# A nanobody against a cytoplasmic protein from Neisseria weaveri

A tryptophan, flanked by a tyrosine and a phenylalanine, marks the site on this cytoplasmic protein from Neisseria weaveri. All structures and binding changes described here were predicted by computation, and none was observed experimentally.

Target sequence: MNNYSLETLISAHAYCTENFSTLSQPQICGCFHCQKLFPSTDLTEEDFIEEDSGKKTAFCPHCGIDAVIGSNDHELNPEFLSAMHHYWFNYR

Starting nanobody sequence: QVQLVESGGGLVQTGGSLRLSCAASGRTDSIYGMGWFRQAPGKEREFVSSINWILDSTFYANSVKGRFTISRDNAKNTVYLQMNSLKAEDTAVYYCAAGNSRAGSLRHEILYDYWGQGTQVTVSS

Computed backbone of the complex, before any changes:
């Protein structure tokens, strides 16, 4: 059981899309697929894919999934990443 | 517990069109997205297109944007890949895949638990 409302988990998803300019600033990043925390400096241009809008989305340098959120957008900790993982990727 | 059956492959001339279908059966109540991958002889399997019906979003590899369209029949667990303006480089075995991920563009194979047997698409000049 986690302490996050479903509304919180759903709304936080917006932070993992078209996030190149946000993630270009120094901060901690978290991937809610593999649940690793890492510095934003681990991201290189190779980790971003351009969307139809022309904006770029980060793919996790550890697992390759576009599930990266920066600490400037939301508090990142293992409990938050675990809650996001379970909602968005389902238990396997 | 989920079976995927592709159909619609075949031989077509450059510039032609084909429509692939993938029907999912079995325990499909937790399938939230489907995708198409392709593998040419001697090459690694590559992402083609996906549809995520939790995010109500579709995604395409750059090499097929503007030519291929993925769609879903909401009444059935069936997805389609409309392939227009086909090129020789589109020749491959096309695989349908399905998974229960709610998030992401569904580009990575790890997000898919179920795979079809594949259908051959051959584009001749």
């Amino acid at each position: 059981m986690n302490n996050y409302s479903l509304e919180t988990l759903i709304s936080a998803h917006a932070y993992c899309t078209e996030n190149f300019s946000t993630l270009s600033q120094p901060q901690i990043c978290g991937c809610f697929h593999c649940q690793k925390l890492f510095p934003s400096t681990d991201l290189t241009e190779e980790d971003f894919i351009e969307e139809d809008s022309g904006k770029k989305t980060a793919f996790c340098p550890h697992c390759g999934i576009d599930a990266v959120i920066g600490s400037n957008d939301h508090e990142l900790n293992p409990e938050f990443l675990s809650a996001m993982h379970h909602y968005w990727f389902n238990y396997r | 517990q989920v079976q995927l059956v592709e159909s619609g492959g075949g031989l077509v001339q450059t510039g032609g069109s084909l429509r692939l279908s993938c029907a999912a059966s079995g325990r499909t109540d937790s399938i939230y997205g489907m995708g198409w991958f392709r593998q040419a002889p001697g090459k690694e399997r590559e992402f083609v297109s996906s549809i995520n019906w939790i995010l109500d979003s579709t995604f395409y590899a750059n090499s097929v944007k503007g030519r291929f369209t993925i769609s879903r029949d909401n009444a059935k667990n069936t997805v389609y890949l409309q392939m227009n303006s086909l090129k020789a480089e589109d020749t491959a075995v096309y695989y349908c895949a399905a998974g229960n991920s709610r998030a992401g563009s569904l580009r990575h194979e790890i997000l898919y638990d179920y795979w079809g047997q594949g259908t051959q698409v051959t584009v001749s000049s």

Numbering runs sequentially along each chain, with no antibody scheme. At the start, the nanobody's CDR3 lay along the target's helical Tyr87, Trp88 and Phe89 and reached across to Ile49, Phe59 and the loop from Gly64 to Asp66. CDR2 touched the target's His13.

## CDR3 and the neighbouring CDR2

The first design carried A103Q. In CDR3, Ala103 had rested against the target's Trp88 and Phe89, sharing a backbone hydrogen bond with Trp88. The variant showed better predicted binding and became the running best. Gln103 kept those contacts, reached the target's Phe32, and hydrogen-bonded to His13 and the Asp66 backbone. Its longer side chain probably filled spare room while finding partners for its amide.

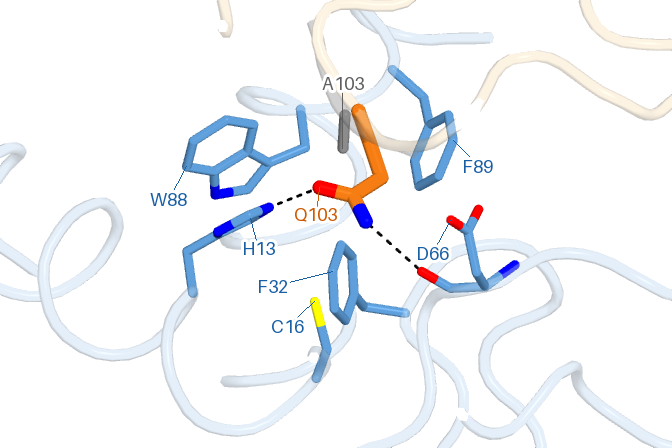
A103Q among the target's His13, Phe32, Asp66, Trp88 and Phe89, with the old side chain gray, the new one orange and target residues blue. Here and below, any dashes link polar atoms that lie close in one sampled model; the text counts only contacts that most of the models share.

Next came R107V with H108Q. In CDR3, Arg107 had lain against the target's Ile49 and Phe59, and His108 against Ile65. Under these substitutions, interaction was predicted to be disfavoured. Gln108 kept the Ile65 contact and hydrogen-bonded to the Gly64 backbone, but Val107 only grazed Phe59. Valine may have been too short to replace arginine's long aliphatic stem.

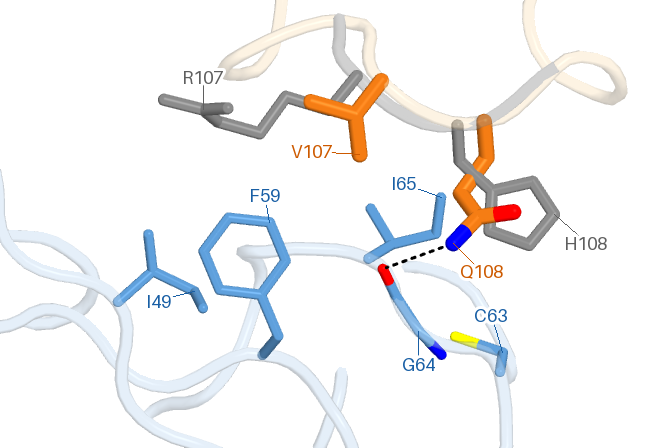
R107V and H108Q beside the target's Ile49, Phe59, Gly64 and Ile65.

L55V and I110Y spanned both loops. Leu55 in CDR2 had touched the target's His13 and Trp88, while the backbone of Ile110 in CDR3 had bonded to Arg92. Versus the running best, this variant was probably a much weaker binder. Val55 lost His13, although Tyr110 gained the target's His33 and a further bond to Arg92, and the binder's His108 bonded to Gly64. The contacts did not readily explain so large a drop.

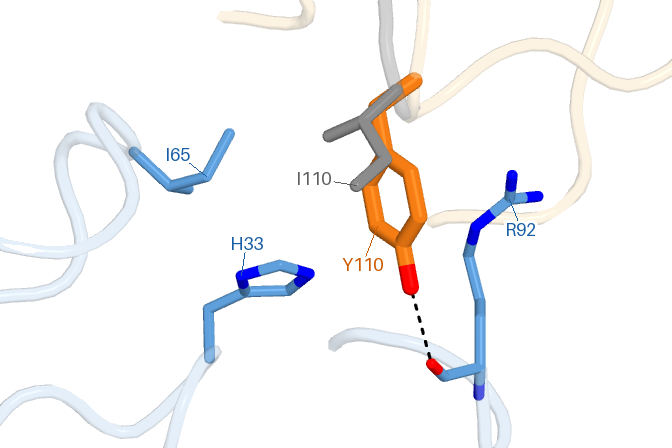
I110Y near the target's His33, Ile65 and Arg92.

L111Y changed a CDR3 leucine seated against the target's Ile65 and Phe89. All told, the variant bound far more weakly in the model. It could not be placed reliably on the target, so its contacts were unknown. A larger ring with a polar tip may fit poorly between those two hydrophobic residues.

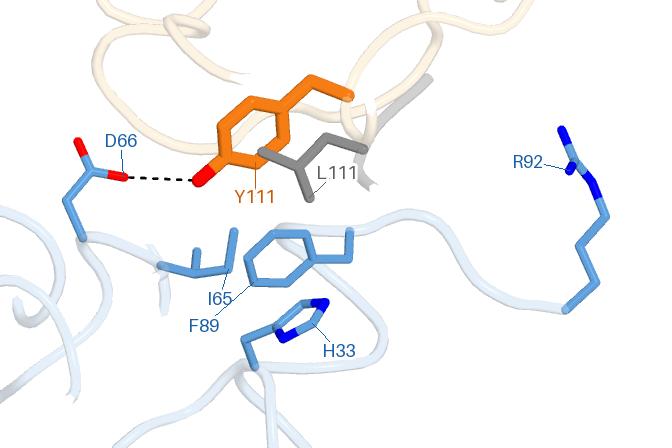
L111Y with the target's His33, Ile65, Asp66, Phe89 and Arg92.

L55F was combined with G104K. Leu55 had contacted the target's His13 and Trp88, and Gly104 in CDR3 had just brushed Asp66. The predicted effect on binding was strongly negative. Phe55 retained only Trp88, and Lys104 scarcely met His13. The binder's Arg107 gained salt bridges to Glu51 and Asp66, but its Gln103 stopped nestling against His13 and Phe32, suggesting that the added bulk had shifted CDR3.

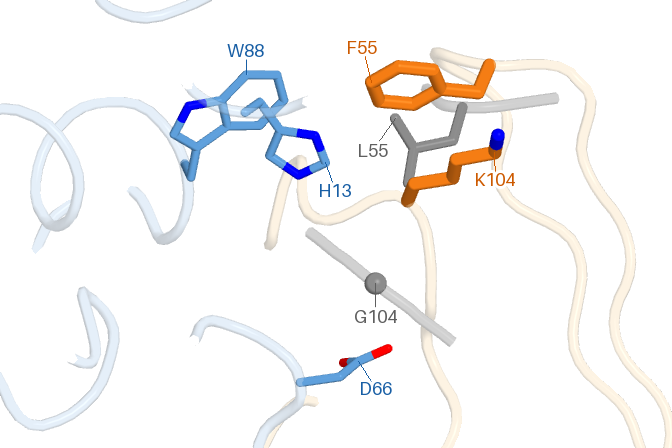
L55F and G104K around the target's His13, Asp66 and Trp88.

I54F came with N100E. Ile54 in CDR2 had made no lasting contact, whereas Asn100 in CDR3 had touched the target's Asn90 and hydrogen-bonded to Arg92. The variant showed improved binding in the model, and both substitutions were carried forward. Phe54 settled against the target's Tyr87 and Trp88, Glu100 only skimmed Phe89, and the binder's Ser101 came against Phe89. The new aromatic contact was a plausible cause, though neither change was tested alone.

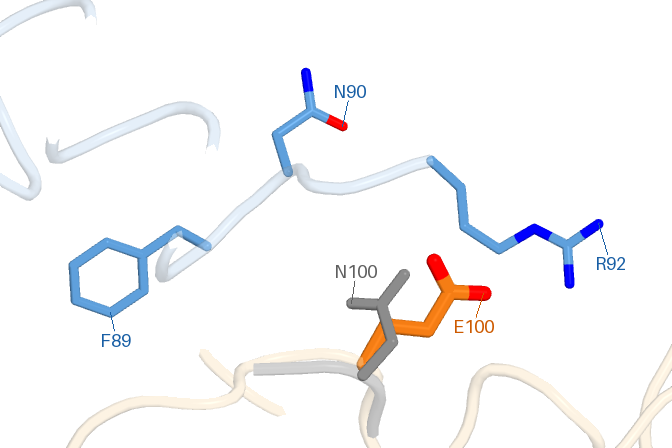
N100E near the target's Phe89, Asn90 and Arg92.

## Around Asp66 and the target's strands

D29K and S105A followed. Asp29 in CDR1 had no persistent partner, while Ser105 in CDR3 had bonded to the target's Asp66 through both hydroxyl and backbone. Interaction was expected to be heavily disfavoured. Ala105 kept only the backbone bond, Lys29 remained out of contact, and the binder's Ser101 left Phe89. Removing the hydroxyl with nothing to compensate may have been costly, although the charge reversal could also have mattered.

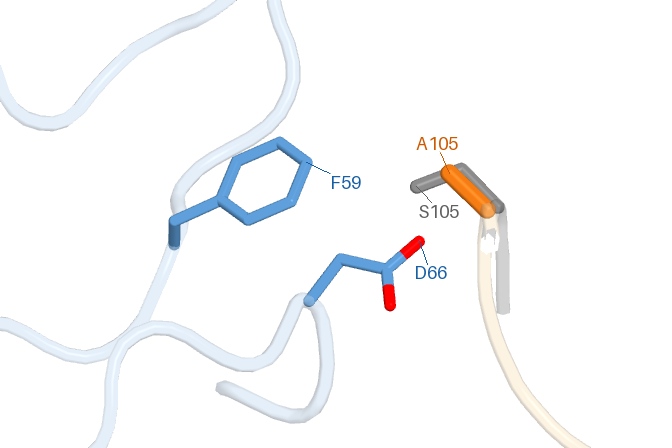
S105A beside the target's Phe59 and Asp66.

Another design paired S101A with S105M. Ser101 had leaned on the target's Phe89, and Ser105 had made its bonds to Asp66. Against the running best, this was probably the stronger binder, and it took over that role. Ala101 stayed on Phe89. Met105 kept the backbone bond and stretched across the target's Ile49, Glu51, Thr57, Phe59 and Asp66. Burying that surface may have more than repaid the lost hydroxyl, with alanine perhaps also suiting the phenyl ring.

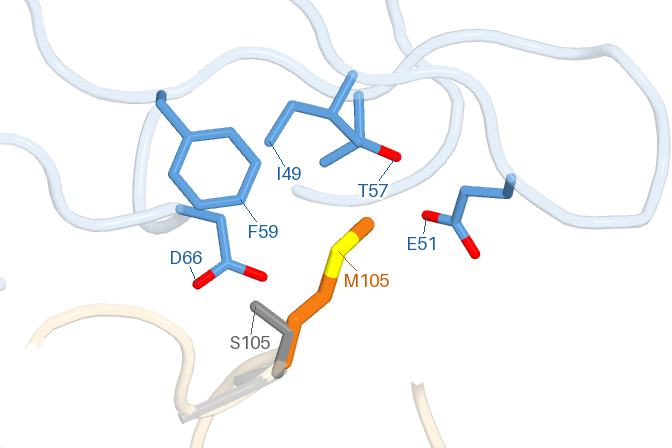
S105M with the target's Ile49, Glu51, Thr57, Phe59 and Asp66.

F54Q and R107E replaced the binder's Phe54, which had met Tyr87 and Trp88, and its Arg107, which had covered Ile49 and Phe59. Overall, the variant was computed to bind much more weakly. No dependable arrangement of the complex emerged. Glutamine presumably gave up the aromatic contact, and glutamate may have been repelled by the target's nearby Glu51 and Asp66.

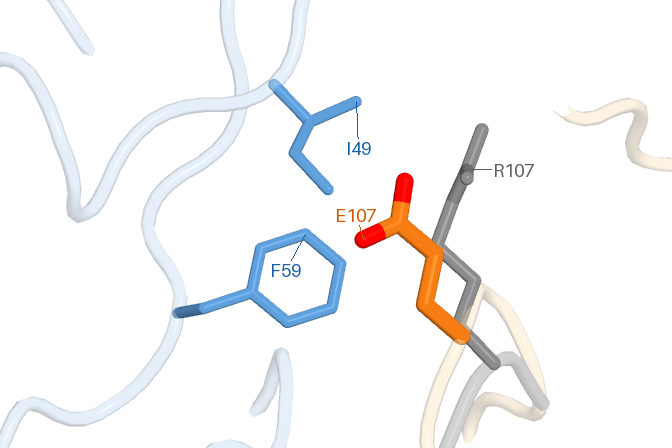
R107E, laid onto the earlier design's pose, beside the target's Ile49 and Phe59.

M105P removed the methionine that had spanned the target's strand residues and bonded to Asp66. Its modelled effect on binding was sharply negative. Pro105 hardly reached Asp66, and the binder's Leu55 and Gln103 both lost His13, an apparent shift that new salt bridges elsewhere did not offset. Proline has no backbone NH to donate and little reach, so it probably sacrificed both the bond and the buried surface.

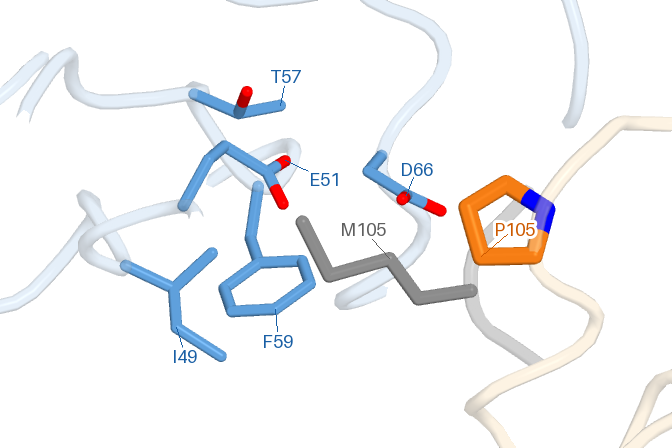
M105P with the target's Ile49, Glu51, Thr57, Phe59 and Asp66.

## Along Trp88, Phe89 and Ile65

R102D and Q103R altered the middle of CDR3. Arg102 had lain along the target's Tyr87 and Trp88, bonding to both backbones, while Gln103 had linked His13, Phe32, Asp66, Trp88 and Phe89. The variant showed far poorer predicted binding. Its position on the target was uncertain. Aspartate likely lacked the length to cover the rings, and arginine may have overfilled the glutamine's niche.

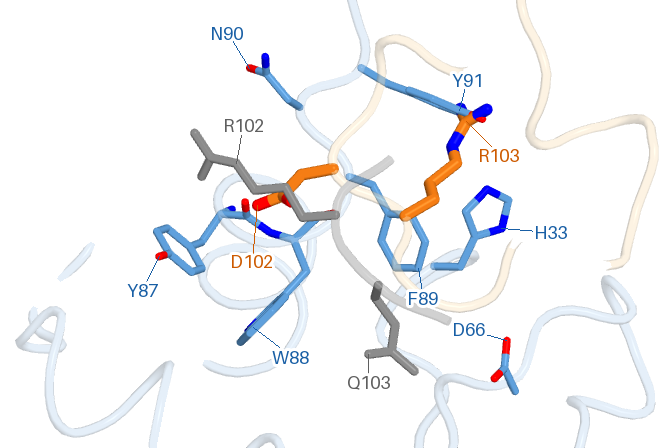
R102D and Q103R, laid onto the earlier design's pose, near the target's Asp66, Tyr87, Trp88 and Phe89.

A101R was tried with L111D. Both original residues had touched the target's Phe89, and Leu111 had also touched Ile65. Under this pair, interaction was predicted to be strongly disfavoured. Arg101 still met Phe89, but Asp111 left it and kept only a glancing contact with Ile65, which the binder's His108 also lost. A short carboxylate was probably a poor match for this hydrophobic patch.

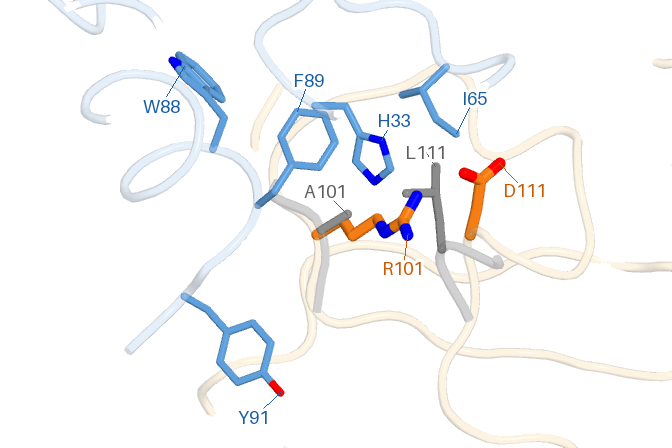
A101R and L111D near the target's Ile65, Trp88 and Phe89.

R102V and L111F put hydrophobic residues in place of Arg102, on the target's Tyr87 and Trp88, and Leu111, on Ile65 and Phe89. Relative to the running best, the variant was probably a far weaker binder. The model gave it no trustworthy placement. Valine could not reproduce arginine's side-chain hydrogen bond, and phenylalanine may have been the wrong shape, but their effects could not be separated.

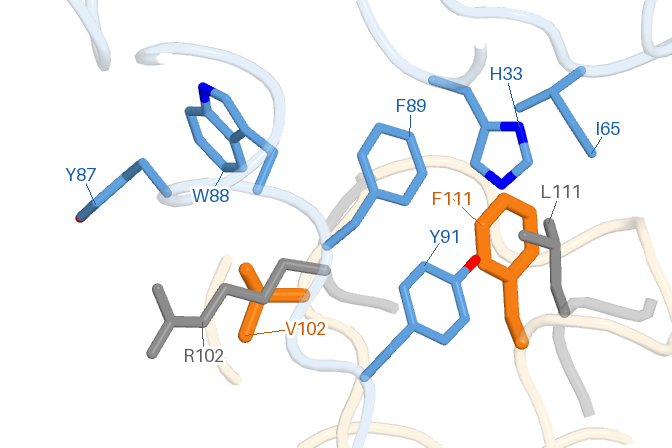
R102V and L111F with the target's Ile65, Tyr87, Trp88 and Phe89.

F54L and L111R changed the binder's Phe54, against Tyr87 and Trp88, and its Leu111, against Ile65 and Phe89. Altogether, the variant was expected to bind much less tightly. The complex could not be modelled with confidence. Leucine offered the target's rings less surface, and arginine may have forced a charge into a nonpolar spot.

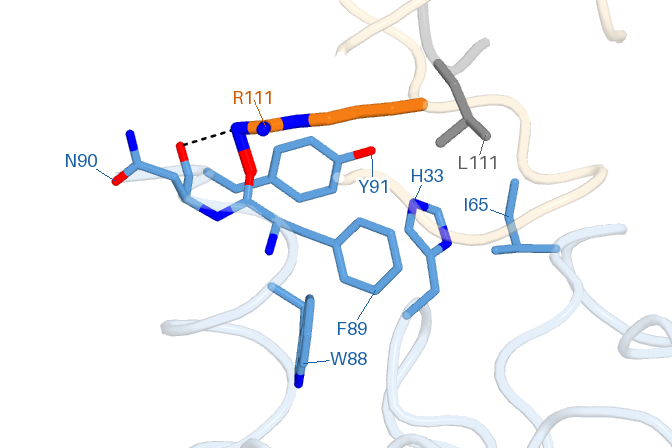
L111R near the target's His33, Ile65 and Phe89.

F54Y and L111Y placed tyrosines at the same two positions, facing the target's Tyr87 and Trp88 and its Ile65 and Phe89, respectively. The computed effect was strongly negative. Both tyrosines kept those partners, Tyr54 adding a hydrogen bond to Tyr87 and Tyr111 adding bonds to Asp66 and Arg92. However, the binder's Met105 drew back from Ile49, and its Arg107 from Phe59. As L111Y had also fared badly alone, its ring may have displaced the loop.

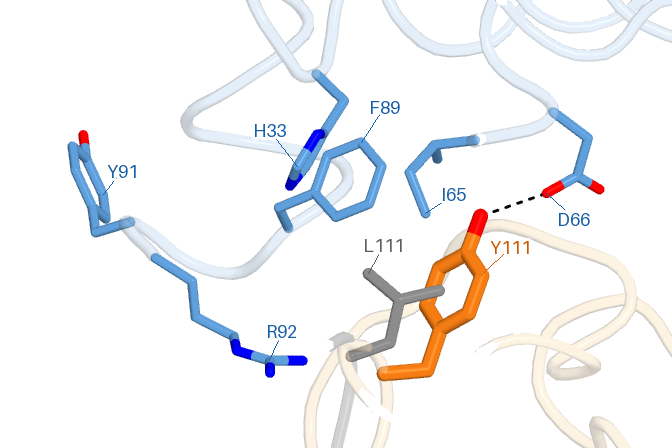
L111Y among the target's Ile65, Asp66, Phe89 and Arg92.

E100A was paired with L111R. Glu100 had held no consistent contact, whereas Leu111 had bridged the target's Ile65 and Phe89. The variant showed much poorer binding in the prediction. No reliable binding geometry was found. Since Glu100 had done little directly, the arginine was the likelier cause, though it was never tested alone.

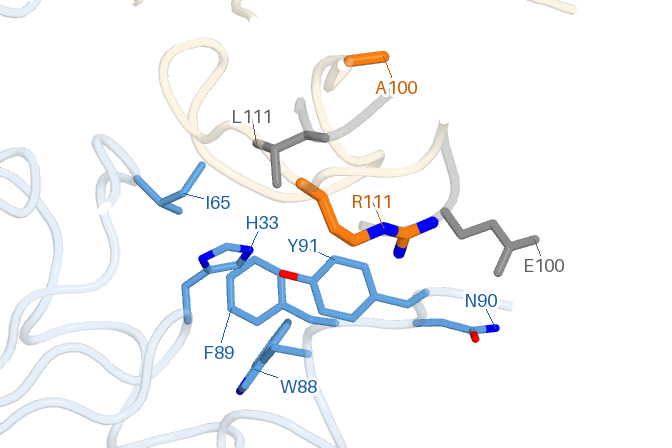
E100A and L111R with the target's Ile65, Phe89 and Asn90.

A101P was combined with Q103A. Ala101 had touched the target's Phe89, and Gln103 had bonded to His13, Asp66 and Trp88. Interaction was predicted to be greatly disfavoured. The model could not settle on a pose. Returning to alanine undid the earlier gain at 103, and proline may have strained the backbone leading into the bonds with Trp88.

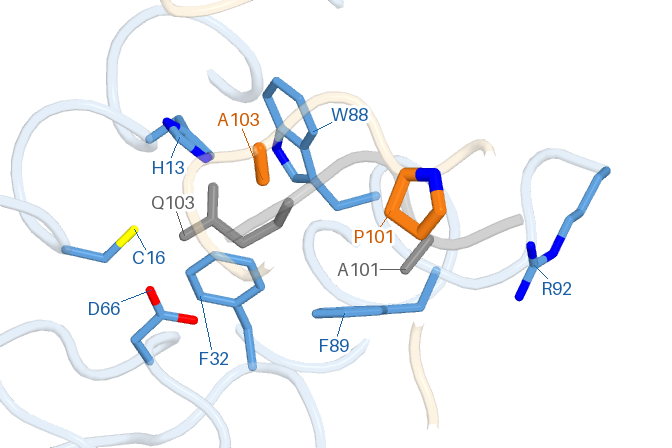
A101P and Q103A near the target's His13, Phe32, Asp66, Trp88 and Phe89.

## What the target wants

The best design overall carried I54F, N100E, S101A, A103Q and S105M. It was predicted to bind far better than the starting nanobody, with a confidently modelled interface that also included a salt bridge from framework Lys65 to the target's Asp52.

Its sequence: QVQLVESGGGLVQTGGSLRLSCAASGRTDSIYGMGWFRQAPGKEREFVSSINWFLDSTFYANSVKGRFTISRDNAKNTVYLQMNSLKAEDTAVYYCAAGEARQGMLRHEILYDYWGQGTQVTVSS

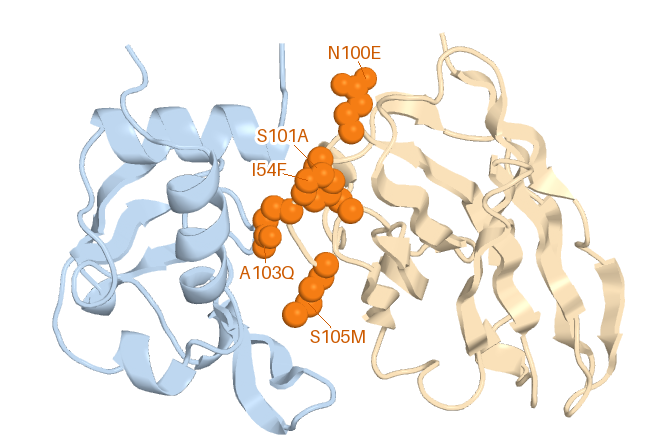
The whole final complex, with the target pale blue, the binder pale orange and side chains that differ from the start as orange spheres.

The predictions favoured a CDR3 held by backbone hydrogen bonds to the target's Trp88 and Asp66, with side chains fitted closely around them. The clearest preferences, supported by single substitutions, were glutamine over alanine at binder position 103, reaching His13 and Phe32; methionine over proline at 105, covering the strands; and leucine over tyrosine at 111, against Ile65 and Phe89.

Paired substitutions pointed less firmly to phenylalanine at 54 and arginine at 102 against the target's Tyr87 and Trp88, leucine at 55 against His13, alanine at 101 against Phe89, and arginine at 107 over Ile49 and Phe59.

The predictions argued against proline at 101 or 105, shortening the arginines, and rings or charges at 111. Extra hydrogen bonds and salt bridges did not rescue designs that gave up close nonpolar contact.